# Reading a Cysteine-Rich Surface: An Antibody Walk-Through

A cysteine sits at the centre of this site, in a loop between a proline and a glycine. It is small, weakly polar and hemmed in, so a binder must reach it with well-shaped side chains. It belongs to diphthamide biosynthesis protein 3 from a eukaryote, a small metal-binding protein that helps make diphthamide, a modified histidine on a translation factor.

Target sequence: MSTYDEIEIEDMTFEPENQMFTYPCPCGDRFQIYLDDMFEGEKVAVCPSCSLMIDVVFDKEDLAEYYEEAGIHPPEPIAAAA

The cysteine is Cys27. Around it lie Pro24, Cys25, Pro26 and Gly28, with Cys50 and Ser49 close by. Charge comes from Asp29 and Arg30, and Tyr4, Asp5, Ile7 and Tyr23 form a more mixed edge.

The binder is an antibody Fv, a heavy-chain and a light-chain variable domain, each touching the target through loops called CDRs. Residues are numbered sequentially along each chain.

Starting design, heavy-chain then light-chain: VH: QVQLQESGPGLVKPSETLSLTCTVSGGSISSGGQWWGWIRQPPGKGLEWIGSIVGSRMLSYNPSLKSRVTISVDTSKNQFSLKMNSMTAADTAVYYCARMEEIIVSPELLTTSVVFDYWGQGTLVTVSS VL: QSALTQPPSVSGAPGQRVAISCTGSSAIIGDLNRLHWYQQLPRTAPKLLIYGLKKRASGVPDRFSGSQSGTSASLVITGLQPEDEADYFCQSIDPSIVMRVFGTGTKVTVL

Computed backbone of the complex, before any changes:
């Protein structure tokens, strides 16, 4: 269950066309996590080629700029001011 | 064209520290996404990966060597370096630096790997008293 | 003690077919898309020959090919030429320890 490292979302590479964040893995592949999965609370990016995982450090508010960059809407609207 | 050249001493005494430098020309180490690595080969024997770096970040090392090995980058000189402590006769080898290139393994799954696509000439390091 | 084992040597006459096996644990060999081959001519640095199991690097003749059988990968040289006399190494990743692993190496001799 332990992760290899903690990576700030700002240090990840965002791919707007795939709506996915990546980061280099020591194995030579890249850790991957989808924007919508992060919106649903997932914080663990997984390398598809090895057993390594990293924690991605972000708050849900951080995701808004990436939805905008990808030209899409989040799965649910951000709650309006109470 | 990327070219790599190893430099450093050819003779190291037992227990001393090896220090090698790889000078990169025809490309920049500070370019993002590029991998650089060190590999060694004892005379007449096989290849052993020592460690790798991506830009100046994400260092990885052969677990059996990790306690003795440091890889560093000097972007102002376009060089990366290897230090290996506590050398013994078993460490006698040709040492290569290499560029590692990211290749696509599956475009469907967006998976990649890295290959050693350019190698330096190699430099023989002998550990002898 | 490499996790990737190759025969120490193979030989063939010019024009013949030789095959070099590369065998490892299922974890390493289970993703053969990450298995690569390097050629090392005498007294030179290795060079990339085959990557992603079957793809030839730039300038590599089509008589070199990669294949798989079960848990083994193979480098196949057809139409063996004198200049093919070299050492050949497979290379992959051991994901359990995140280590790049070269095979034990195979010397090809042209008779």
């Amino acid at each position: 269950m332990s992760t290899y490292d903690e990576i700030e979302i700002e240090d990840m590479t965002f791919e707007p066309e795939n709506q996915m964040f990546t980061y280099p893995c020591p194995c030579g592949d890249r850790f991957q996590i989808y924007l919508d999965d992060m919106f649903e609370g997932e914080k663990v990016a997984v390398c598809p080629s090895c057993s390594l995982m990293i924690d991605v450090v972000f708050d849900k508010e951080d995701l808004a700029e990436y939805y905008e960059e990808a030209g899409i809407h989040p799965p649910e609207p951000i709650a309006a001011a109470a | 064209q990327v070219q790599l050249q190893e430099s450093g001493p050819g003779l190291v005494k037992p227990s001393e520290t090896l220090s090698l430098t790889c000078t990169v020309s025809g490309g920049s180490i500070s370019s993002g996404g590029q991998w650089w690595g060190w590999i060694r080969q004892p005379p007449g024997k096989g290849l052993e990966w020592i460690g790798s770096i991506v830009g100046s970040r994400m260092l990885s090392y052969n677990p059996s060597l990790k306690s003795r090995v440091t890889i560093s980058v000097d972007t102002s000189k376009n060089q990366f370096s290897l230090k290996m402590n506590s050398m013994t006769a078993a460490d006698t080898a040709v040492y290569y630096c290499a560029r590692m290139e990211e290749i696509i393994v599956s475009p469907e799954l967006l998976t990649t790997s890295v290959v050693f696509d350019y190698w330096g000439q190699g430099t023989l390091v002998t550990v002898s008293s | 003690q490499s996790a990737l084992t190759q025969p120490p040597s193979v030989s063939g006459a010019p024009g013949q077919r030789v095959a070099i096996s590369c065998t490892g644990s299922s974890a390493i060999i289970g993703d053969l898309n990450r298995l690569h081959w390097y050629q090392q001519l005498p007294r030179t640095a290795p060079k990339l020959l085959i990557y992603g199991l079957k793809k030839r690097a730039s300038g590599v003749p089509d008589r070199f090919s990669g294949s798989q059988s079960g848990t083994s990968a193979s480098l196949v040289i057809t139409g063996l030429q004198p200049e093919d006399e070299a050492d050949y190494f497979c290379q992959s990743i051991d994901p359990s320890i995140v280590m790049r692993v070269f095979g034990t190496g195979t010397k090809v001799t042209v008779l």

All structures and outcomes here are computed, not measured, and experiments could tell a different story. Each step tests one or more replacements on the incumbent, the best design so far. Try to guess each outcome before reading on.

## Step 1: heavy-chain Ser113 to Asp

Ser113 sits in CDR-H3, the loop over the middle of the site, and only grazes the target's Gly28. The replacement adds a negative charge.

With Asp113 in place, predicted contact with the target strengthens greatly, and the replacement is carried forward. Yet Asp113 itself only brushes Cys27 and Gly28. Elsewhere, heavy-chain Val54 now rests against Pro24, and the Ser60 side chain hydrogen-bonds to the backbone of Pro26. These contacts do not fully explain so large a gain.

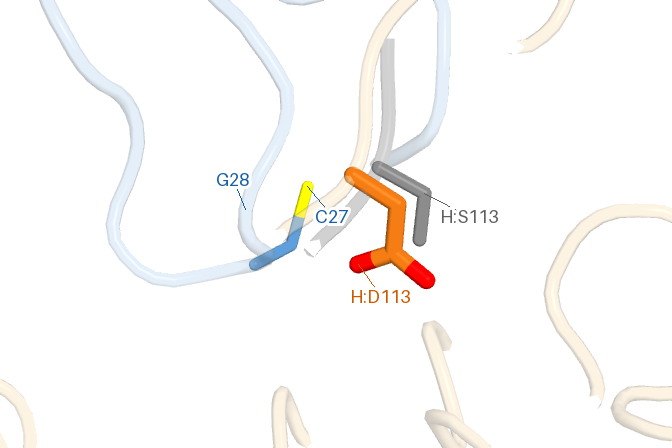
Heavy-chain Ser113 to Asp, with the old side chain in gray, the new one in orange and target residues Cys27 and Gly28 in blue. The close-ups each come from a single predicted structure, whose polar contacts are dashed; a bond that most other predictions lack is treated as absent in the text.

## Step 2: heavy-chain Leu59 to Tyr, Asp113 to Ser

Leu59, in CDR-H2, reaches Tyr4 through a backbone hydrogen bond. The second replacement returns position 113 to its original serine, removing the charge near Cys27 and Gly28.

Next to the incumbent, the double variant is predicted to bind far worse, and it is dropped. Tyr59 keeps the backbone bond to Tyr4, while Ser60 loses its bond to Pro26. The lost acid may account for much of the drop, given step 1, so Tyr59 cannot be judged separately.

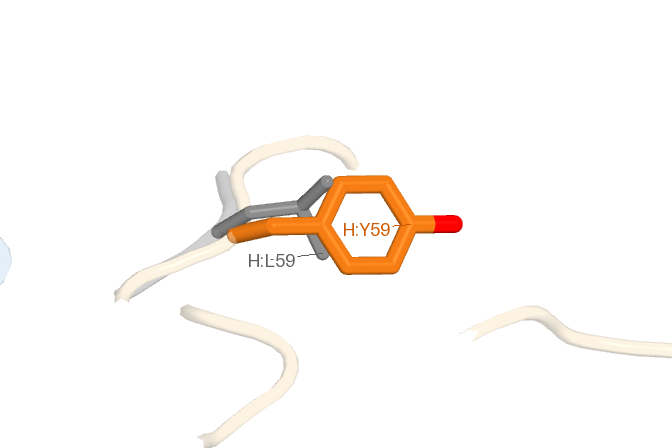
Heavy-chain Leu59 to Tyr, with no target residue close enough to be drawn.

## Step 3: light-chain Arg34 to Thr

Arg34, in CDR-L1, forms a salt bridge with the target's Asp29 and hydrogen-bonds to Ser49 and the backbone of Cys27. Threonine is shorter and uncharged.

Swapping in Thr34 leaves what is predicted to be a weaker binder, so Arg34 stays. Thr34 makes no steady contact with the target. The likely reason is simple: it cannot replace arginine's charge or reach.

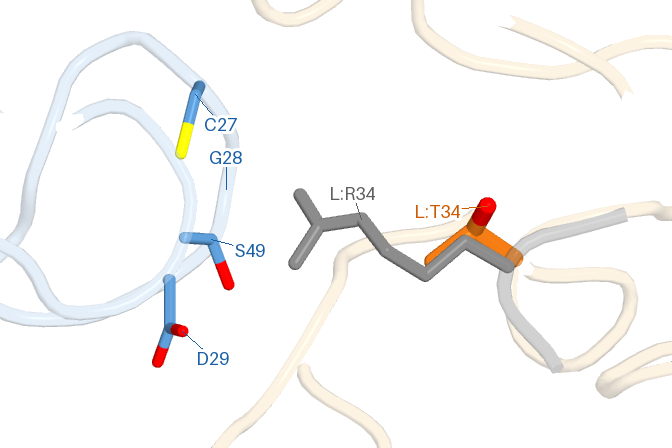
Light-chain Arg34 to Thr, near target residues Cys27, Gly28, Asp29 and Ser49.

## Step 4: light-chain Pro95 to Ala

Pro95, in CDR-L3, lies against the target's Cys50. Alanine trims the side chain to a single methyl group.

With Ala95, predicted binding is essentially unchanged, and the incumbent keeps Pro95. Alanine still touches Cys50, although the modelled salt bridge between Arg34 and Asp29 disappears. Proline's particular shape seems to matter little here.

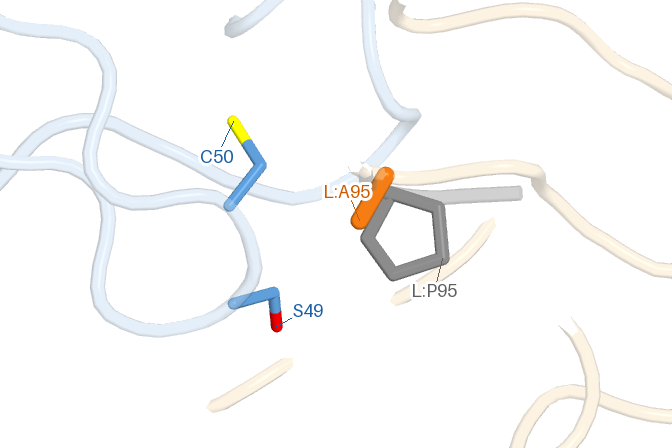
Light-chain Pro95 to Ala, near target residues Ser49 and Cys50.

## Step 5: heavy-chain Leu110 to Phe, Asp113 to Arg

Leu110, in CDR-H3, covers the target's Asn18 and Met20, and its backbone hydrogen-bonds to Gln32. Phenylalanine is a larger, aromatic cover. At position 113, arginine reverses the charge.

Next to the incumbent, this pair is predicted to bind worse, and neither replacement is kept. Phe110 preserves its predecessor's contacts. Arg113 gains a salt bridge with Asp29 and a hydrogen bond to Ser49, but light-chain Arg34 loses its own salt bridge with Asp29. Perhaps the two arginines compete for one acid, leaving little net gain.

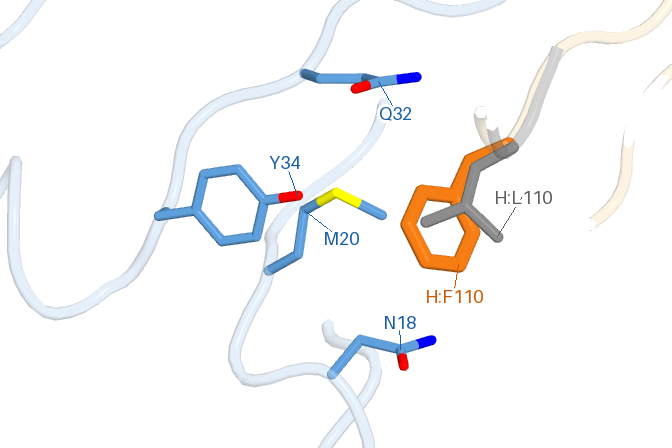
Heavy-chain Leu110 to Phe, near target residues Asn18, Met20, Gln32 and Tyr34.

## Step 6: heavy-chain Val54 to Ile

Val54, in CDR-H2, rests against the target's Pro24. Isoleucine adds one carbon to the same kind of greasy, branched side chain.

Swapping in Ile54 leaves what is predicted to be an equally good binder, and the incumbent stands. Ile54 still meets Pro24, while Ser60 loses its hydrogen bond to Pro26. The two side chains are probably too alike for the exchange to matter much.

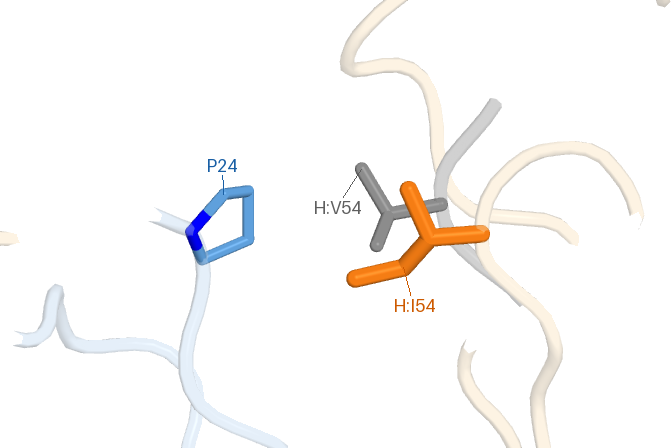
Heavy-chain Val54 to Ile, near target residue Pro24.

## Step 7: heavy-chain Thr111 to Gly; light-chain Ile93 to Leu, Pro95 to Val, Val98 to Pro

Thr111 touches the target's Asp29 and Pro48. In CDR-L3, Ile93 covers Cys27, Pro95 meets Cys50, and Val98 spans Pro26, Cys27 and Leu52.

With all four replacements, predicted contact weakens, and none is carried forward. Gly111 barely reaches Asp29 and Gln32, and Pro98 no longer touches Pro26. Leu93 and Val95 hold their predecessors' contacts, but light-chain Arg100 loses its hydrogen bond to the backbone of Pro26. Lost side-chain coverage may contribute, though the blame cannot be divided.

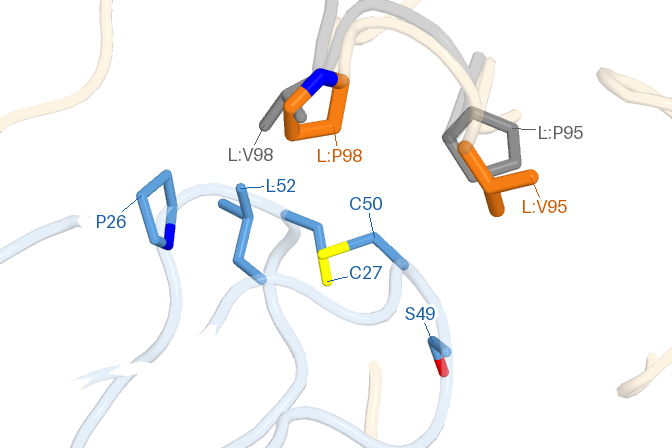
Light-chain Val98 to Pro and Pro95 to Val, near target residues Pro26, Cys27, Ser49, Cys50 and Leu52.

## Step 8: heavy-chain Asp113 to His

Asp113 still only skims Cys27 and Gly28. Histidine swaps the acid for an aromatic ring that is at most partly positive.

Next to the incumbent, the His113 variant is predicted to bind worse, so the aspartate remains. His113 grazes Gly28 alone. Neighboring CDR-H3 residues gain contacts with Glu15, Arg30 and Gln32, yet Ser60 loses its bond to Pro26. The result fits a preference for negative charge at 113, though the contacts do not show why.

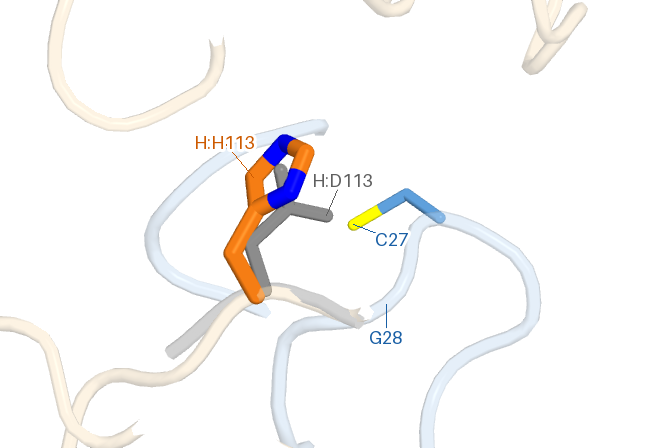
Heavy-chain Asp113 to His, near target residues Cys27 and Gly28.

## Step 9: heavy-chain Met58 to Leu, Leu59 to Thr, Leu110 to Gly; light-chain Ile29 to Leu

Met58, in CDR-H2, nestles among the target's Tyr4, Tyr23 and Pro26. Leu59 offers its backbone to Tyr4, and Leu110 covers Asn18 and Met20. Ile29, in CDR-L1, has no steady contact.

Swapping in all four leaves what is predicted to be a far weaker binder, and the incumbent is unchanged. Leu58 keeps only Tyr4, and Gly110 loses the cover over Asn18 and Met20. Thr59 retains its backbone bond, and Leu29 remains out of contact. Lost greasy surface is a plausible cause, but the step cannot say which replacement costs most.

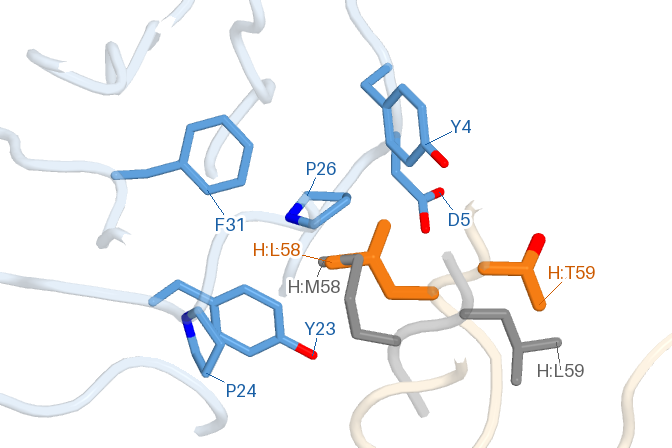
Heavy-chain Met58 to Leu and Leu59 to Thr, near target residues Tyr4, Asp5, Tyr23, Pro24, Pro26 and Phe31.

## Step 10: light-chain Ile93 to Leu, Arg100 to Tyr

Ile93 covers the target's Cys27. Arg100, also in CDR-L3, hydrogen-bonds through its side chain to the backbones of Pro26 and Cys27.

With this pair, predicted contact weakens, and both replacements are set aside. Yet Leu93 still covers Cys27, and Tyr100 keeps both hydrogen bonds, adds one to the backbone of Gly28 and lies against Cys27. Only Ser60's bond to Pro26 is lost. The contacts do not readily explain the result.

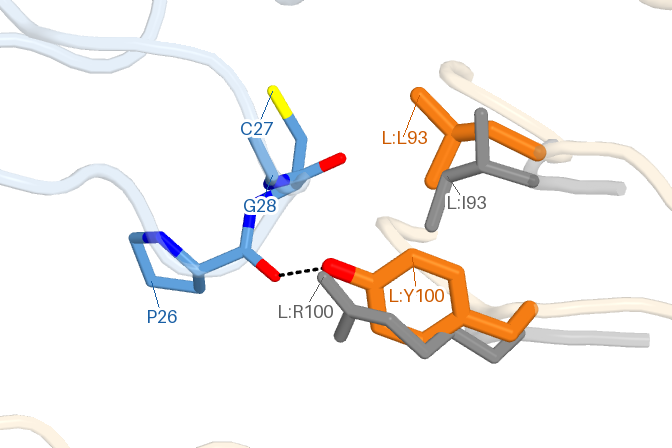
Light-chain Arg100 to Tyr and Ile93 to Leu, near target residues Pro26, Cys27 and Gly28.

## Step 11: heavy-chain Gly55 to Asn; light-chain Pro95 to Leu

Gly55, in CDR-H2, has no steady contact, while Pro95 meets the target's Cys50. One replacement adds a polar side chain, the other a larger greasy one.

Next to the incumbent, the Asn55 and Leu95 variant is predicted to bind better, and both replacements are carried forward. Asn55 lightly touches Tyr23 and Pro24, Leu95 settles against Cys27 and Ser49, and heavy-chain Arg57 now meets Ile7. Added side-chain surface may help, but the two contributions are not separated.

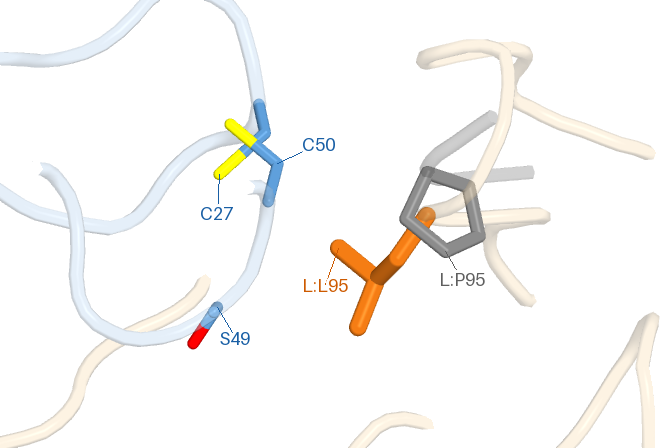
Light-chain Pro95 to Leu, near target residues Cys27, Ser49 and Cys50.

## Step 12: heavy-chain Asn55 to Asp; light-chain Arg34 to Ser, Ile93 to Val, Val98 to Thr

Asn55 skims Tyr23 and Pro24. Arg34 holds Asp29 and Ser49, Ile93 covers Cys27, and Val98 touches Pro26, Cys27 and Cys50.

Swapping in this set leaves what is predicted to be a far weaker binder, and all four are rejected. Ser34 makes no steady contact, and Thr98 loses Cys50. Asp55 and Val93 keep their predecessors' contacts. Losing arginine's charge probably hurts, as in step 3, but the other changes may add to the damage.

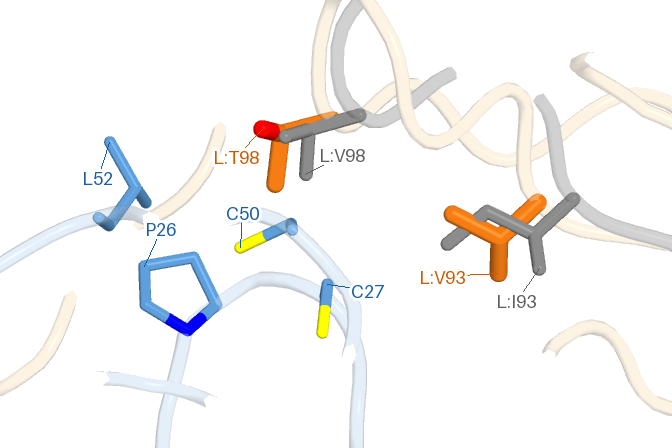
Light-chain Val98 to Thr and Ile93 to Val, near target residues Pro26, Cys27, Cys50 and Leu52.

## Step 13: heavy-chain Gly32 to Pro, Trp35 to Tyr, Glu108 to Pro; light-chain Arg100 to Tyr

Trp35, in CDR-H1, lies across the target's Cys25, Pro26 and Gly28. Gly32, in the same loop, and Glu108, in CDR-H3, have no steady contact. Arg100 bonds to the backbones of Pro26 and Cys27.

With these four in place, predicted contact strengthens, and all are carried forward. Tyr35 also reaches Pro24, and its side chain hydrogen-bonds to the backbone of Cys25. Tyr100 again bonds to the backbones of Pro26, Cys27 and Gly28. Both prolines stay out of contact. Tyrosine's mix of ring and hydroxyl may suit this surface, though no single replacement can claim the gain.

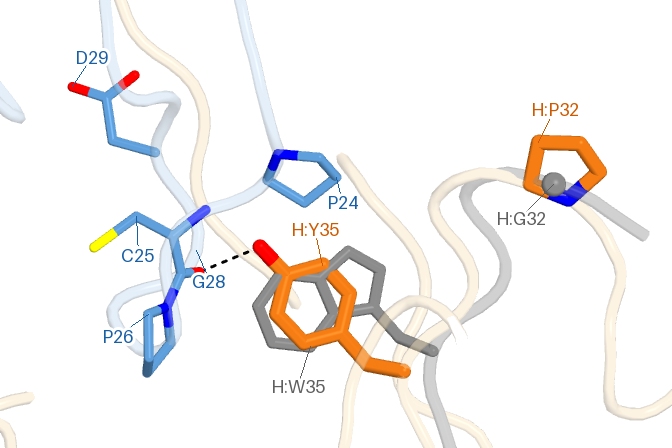
Heavy-chain Trp35 to Tyr and Gly32 to Pro, near target residues Pro24, Cys25, Pro26, Gly28 and Asp29.

## Step 14: heavy-chain Thr111 to Tyr, Thr112 to Tyr, Asp113 to Leu; light-chain Ile93 to Trp

Thr111 grazes Asp29 and Ser49. Thr112 hydrogen-bonds through its side chain to the backbone of Gly28 and through its own backbone to Asp29. Asp113 skims Cys27 and Gly28, and Ile93 covers Cys27.

Next to the incumbent, this bulkier set is predicted to bind far worse, and it is dropped. Tyr112 gains contact with Arg30 but loses the bond to Gly28. Trp93 adds Pro26, while light-chain Leu95 loses Cys27 and Ser49. Crowding is a reasonable suspicion, alongside the missing acid at 113.

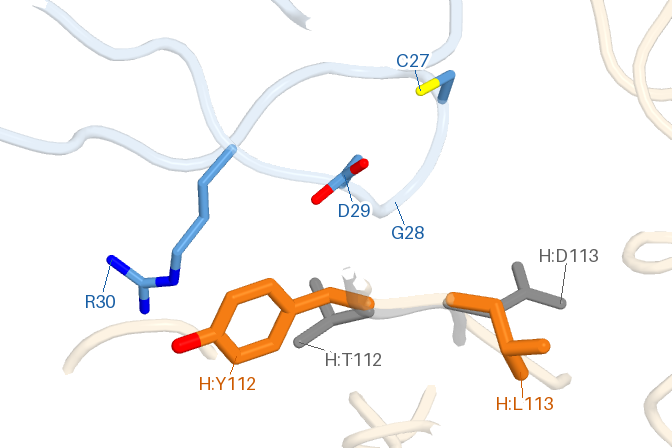
Heavy-chain Thr112 to Tyr and Asp113 to Leu, near target residues Cys27, Gly28, Asp29 and Arg30.

## Step 15: heavy-chain Leu59 to Trp; light-chain Val98 to Ile

Leu59 still gives Tyr4 a backbone hydrogen bond. Val98 touches Pro26, Cys27, Cys50 and Leu52.

Swapping in Trp59 and Ile98 leaves what is predicted to be a weaker binder, so neither is kept. Ile98 matches valine's contacts. Trp59 loses the bond to Tyr4 and barely meets Pro26, while Met58 loses Asp5 and Ser60 loses Pro26. The bulk of tryptophan may disturb this loop, but the pair is not separated.

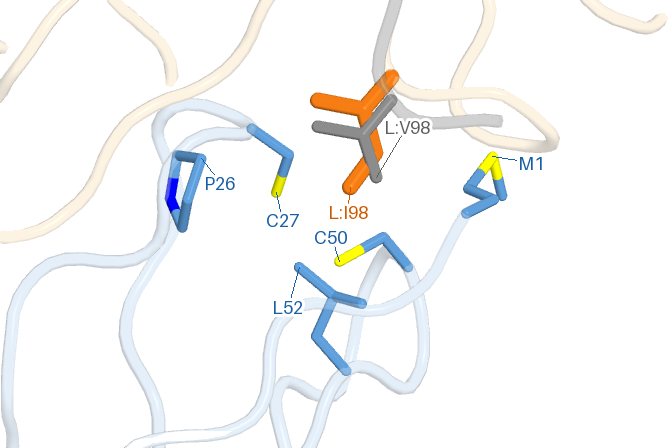
Light-chain Val98 to Ile, near target residues Met1, Pro26, Cys27, Cys50 and Leu52.

## Step 16: heavy-chain Leu59 to Trp; light-chain Arg34 to Gln

The same tryptophan returns, now beside a replacement for Arg34, which hydrogen-bonds to Ser49 in the incumbent. Glutamine is polar but uncharged.

With both in place, predicted contact weakens greatly, and the incumbent survives. Trp59 keeps the backbone bond to Tyr4 this time, but Gln34 makes no steady contact. Asn55, Met58 and Ser60 each lose a contact too. Losing arginine's charge and length is a likely contributor, though Trp59 may share the cost.

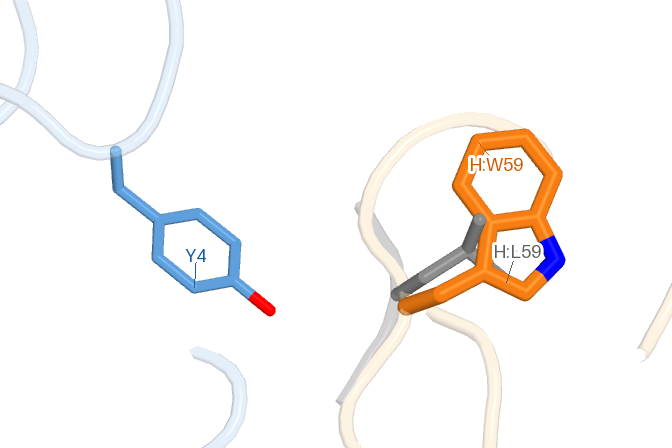
Heavy-chain Leu59 to Trp, near target residue Tyr4.

## The design that remains

The best design overall is the one from step 13, predicted to bind far better than the starting design. It carries heavy-chain Pro32, Tyr35, Asn55, Pro108 and Asp113, with light-chain Leu95 and Tyr100.

Final design, heavy-chain then light-chain: VH: QVQLQESGPGLVKPSETLSLTCTVSGGSISSPGQYWGWIRQPPGKGLEWIGSIVNSRMLSYNPSLKSRVTISVDTSKNQFSLKMNSMTAADTAVYYCARMEEIIVSPPLLTTDVVFDYWGQGTLVTVSS VL: QSALTQPPSVSGAPGQRVAISCTGSSAIIGDLNRLHWYQQLPRTAPKLLIYGLKKRASGVPDRFSGSQSGTSASLVITGLQPEDEADYFCQSIDLSIVMYVFGTGTKVTVL

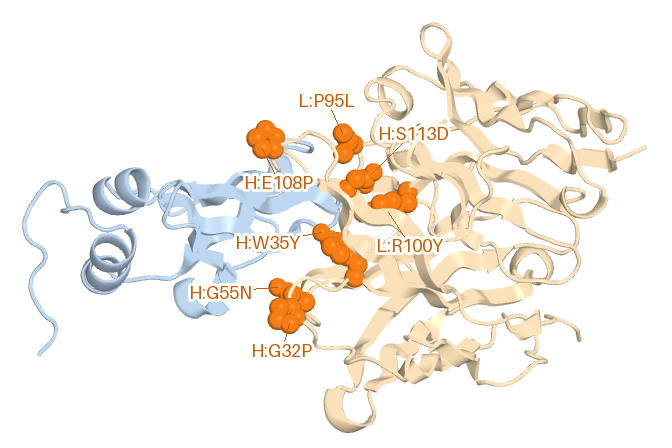
The whole final complex, target in pale blue and binder in pale orange, with side chains that differ from the start shown as orange spheres.

## What this target wants from a binder

Around Cys27, the predictions favor compact greasy side chains on the light-chain: Ile93, Leu95 and Val98. Position 95 tolerates alanine in place of proline, and leucine arrives in a favorable pair. Every substitute tried at 93 or 98 appears in a weaker combination, so keeping the originals is sensible but not proven necessary.

The exposed backbone from Cys25 to Gly28 suits side chains that can hydrogen-bond. Heavy-chain Tyr35 and Thr112 and light-chain Tyr100 fill that role, although Tyr100 also appears in one weaker pair. On the edge formed by Tyr4, Asp5, Ile7 and Tyr23, the model favors Met58 for greasy contact, Arg57 for a salt bridge with Asp5, and Asn55 for a hydrogen bond to Tyr23. Val54 and Ile54 serve about equally well against Pro24.

Charge gives the clearest lessons. Light-chain position 34 wants arginine, facing Asp29 and Ser49: threonine alone weakens predicted binding, and serine and glutamine appear only in much weaker combinations. Heavy-chain position 113 favors aspartate over serine and histidine, and arginine and leucine fare no better in combinations, even though its contacts leave the reason open.

The predictions advise against removing either of those charges, stripping Leu110 to glycine, or crowding the Thr111 and Thr112 stretch with large rings. Tryptophan at heavy-chain position 59 also looks unpromising, though it is never tested alone.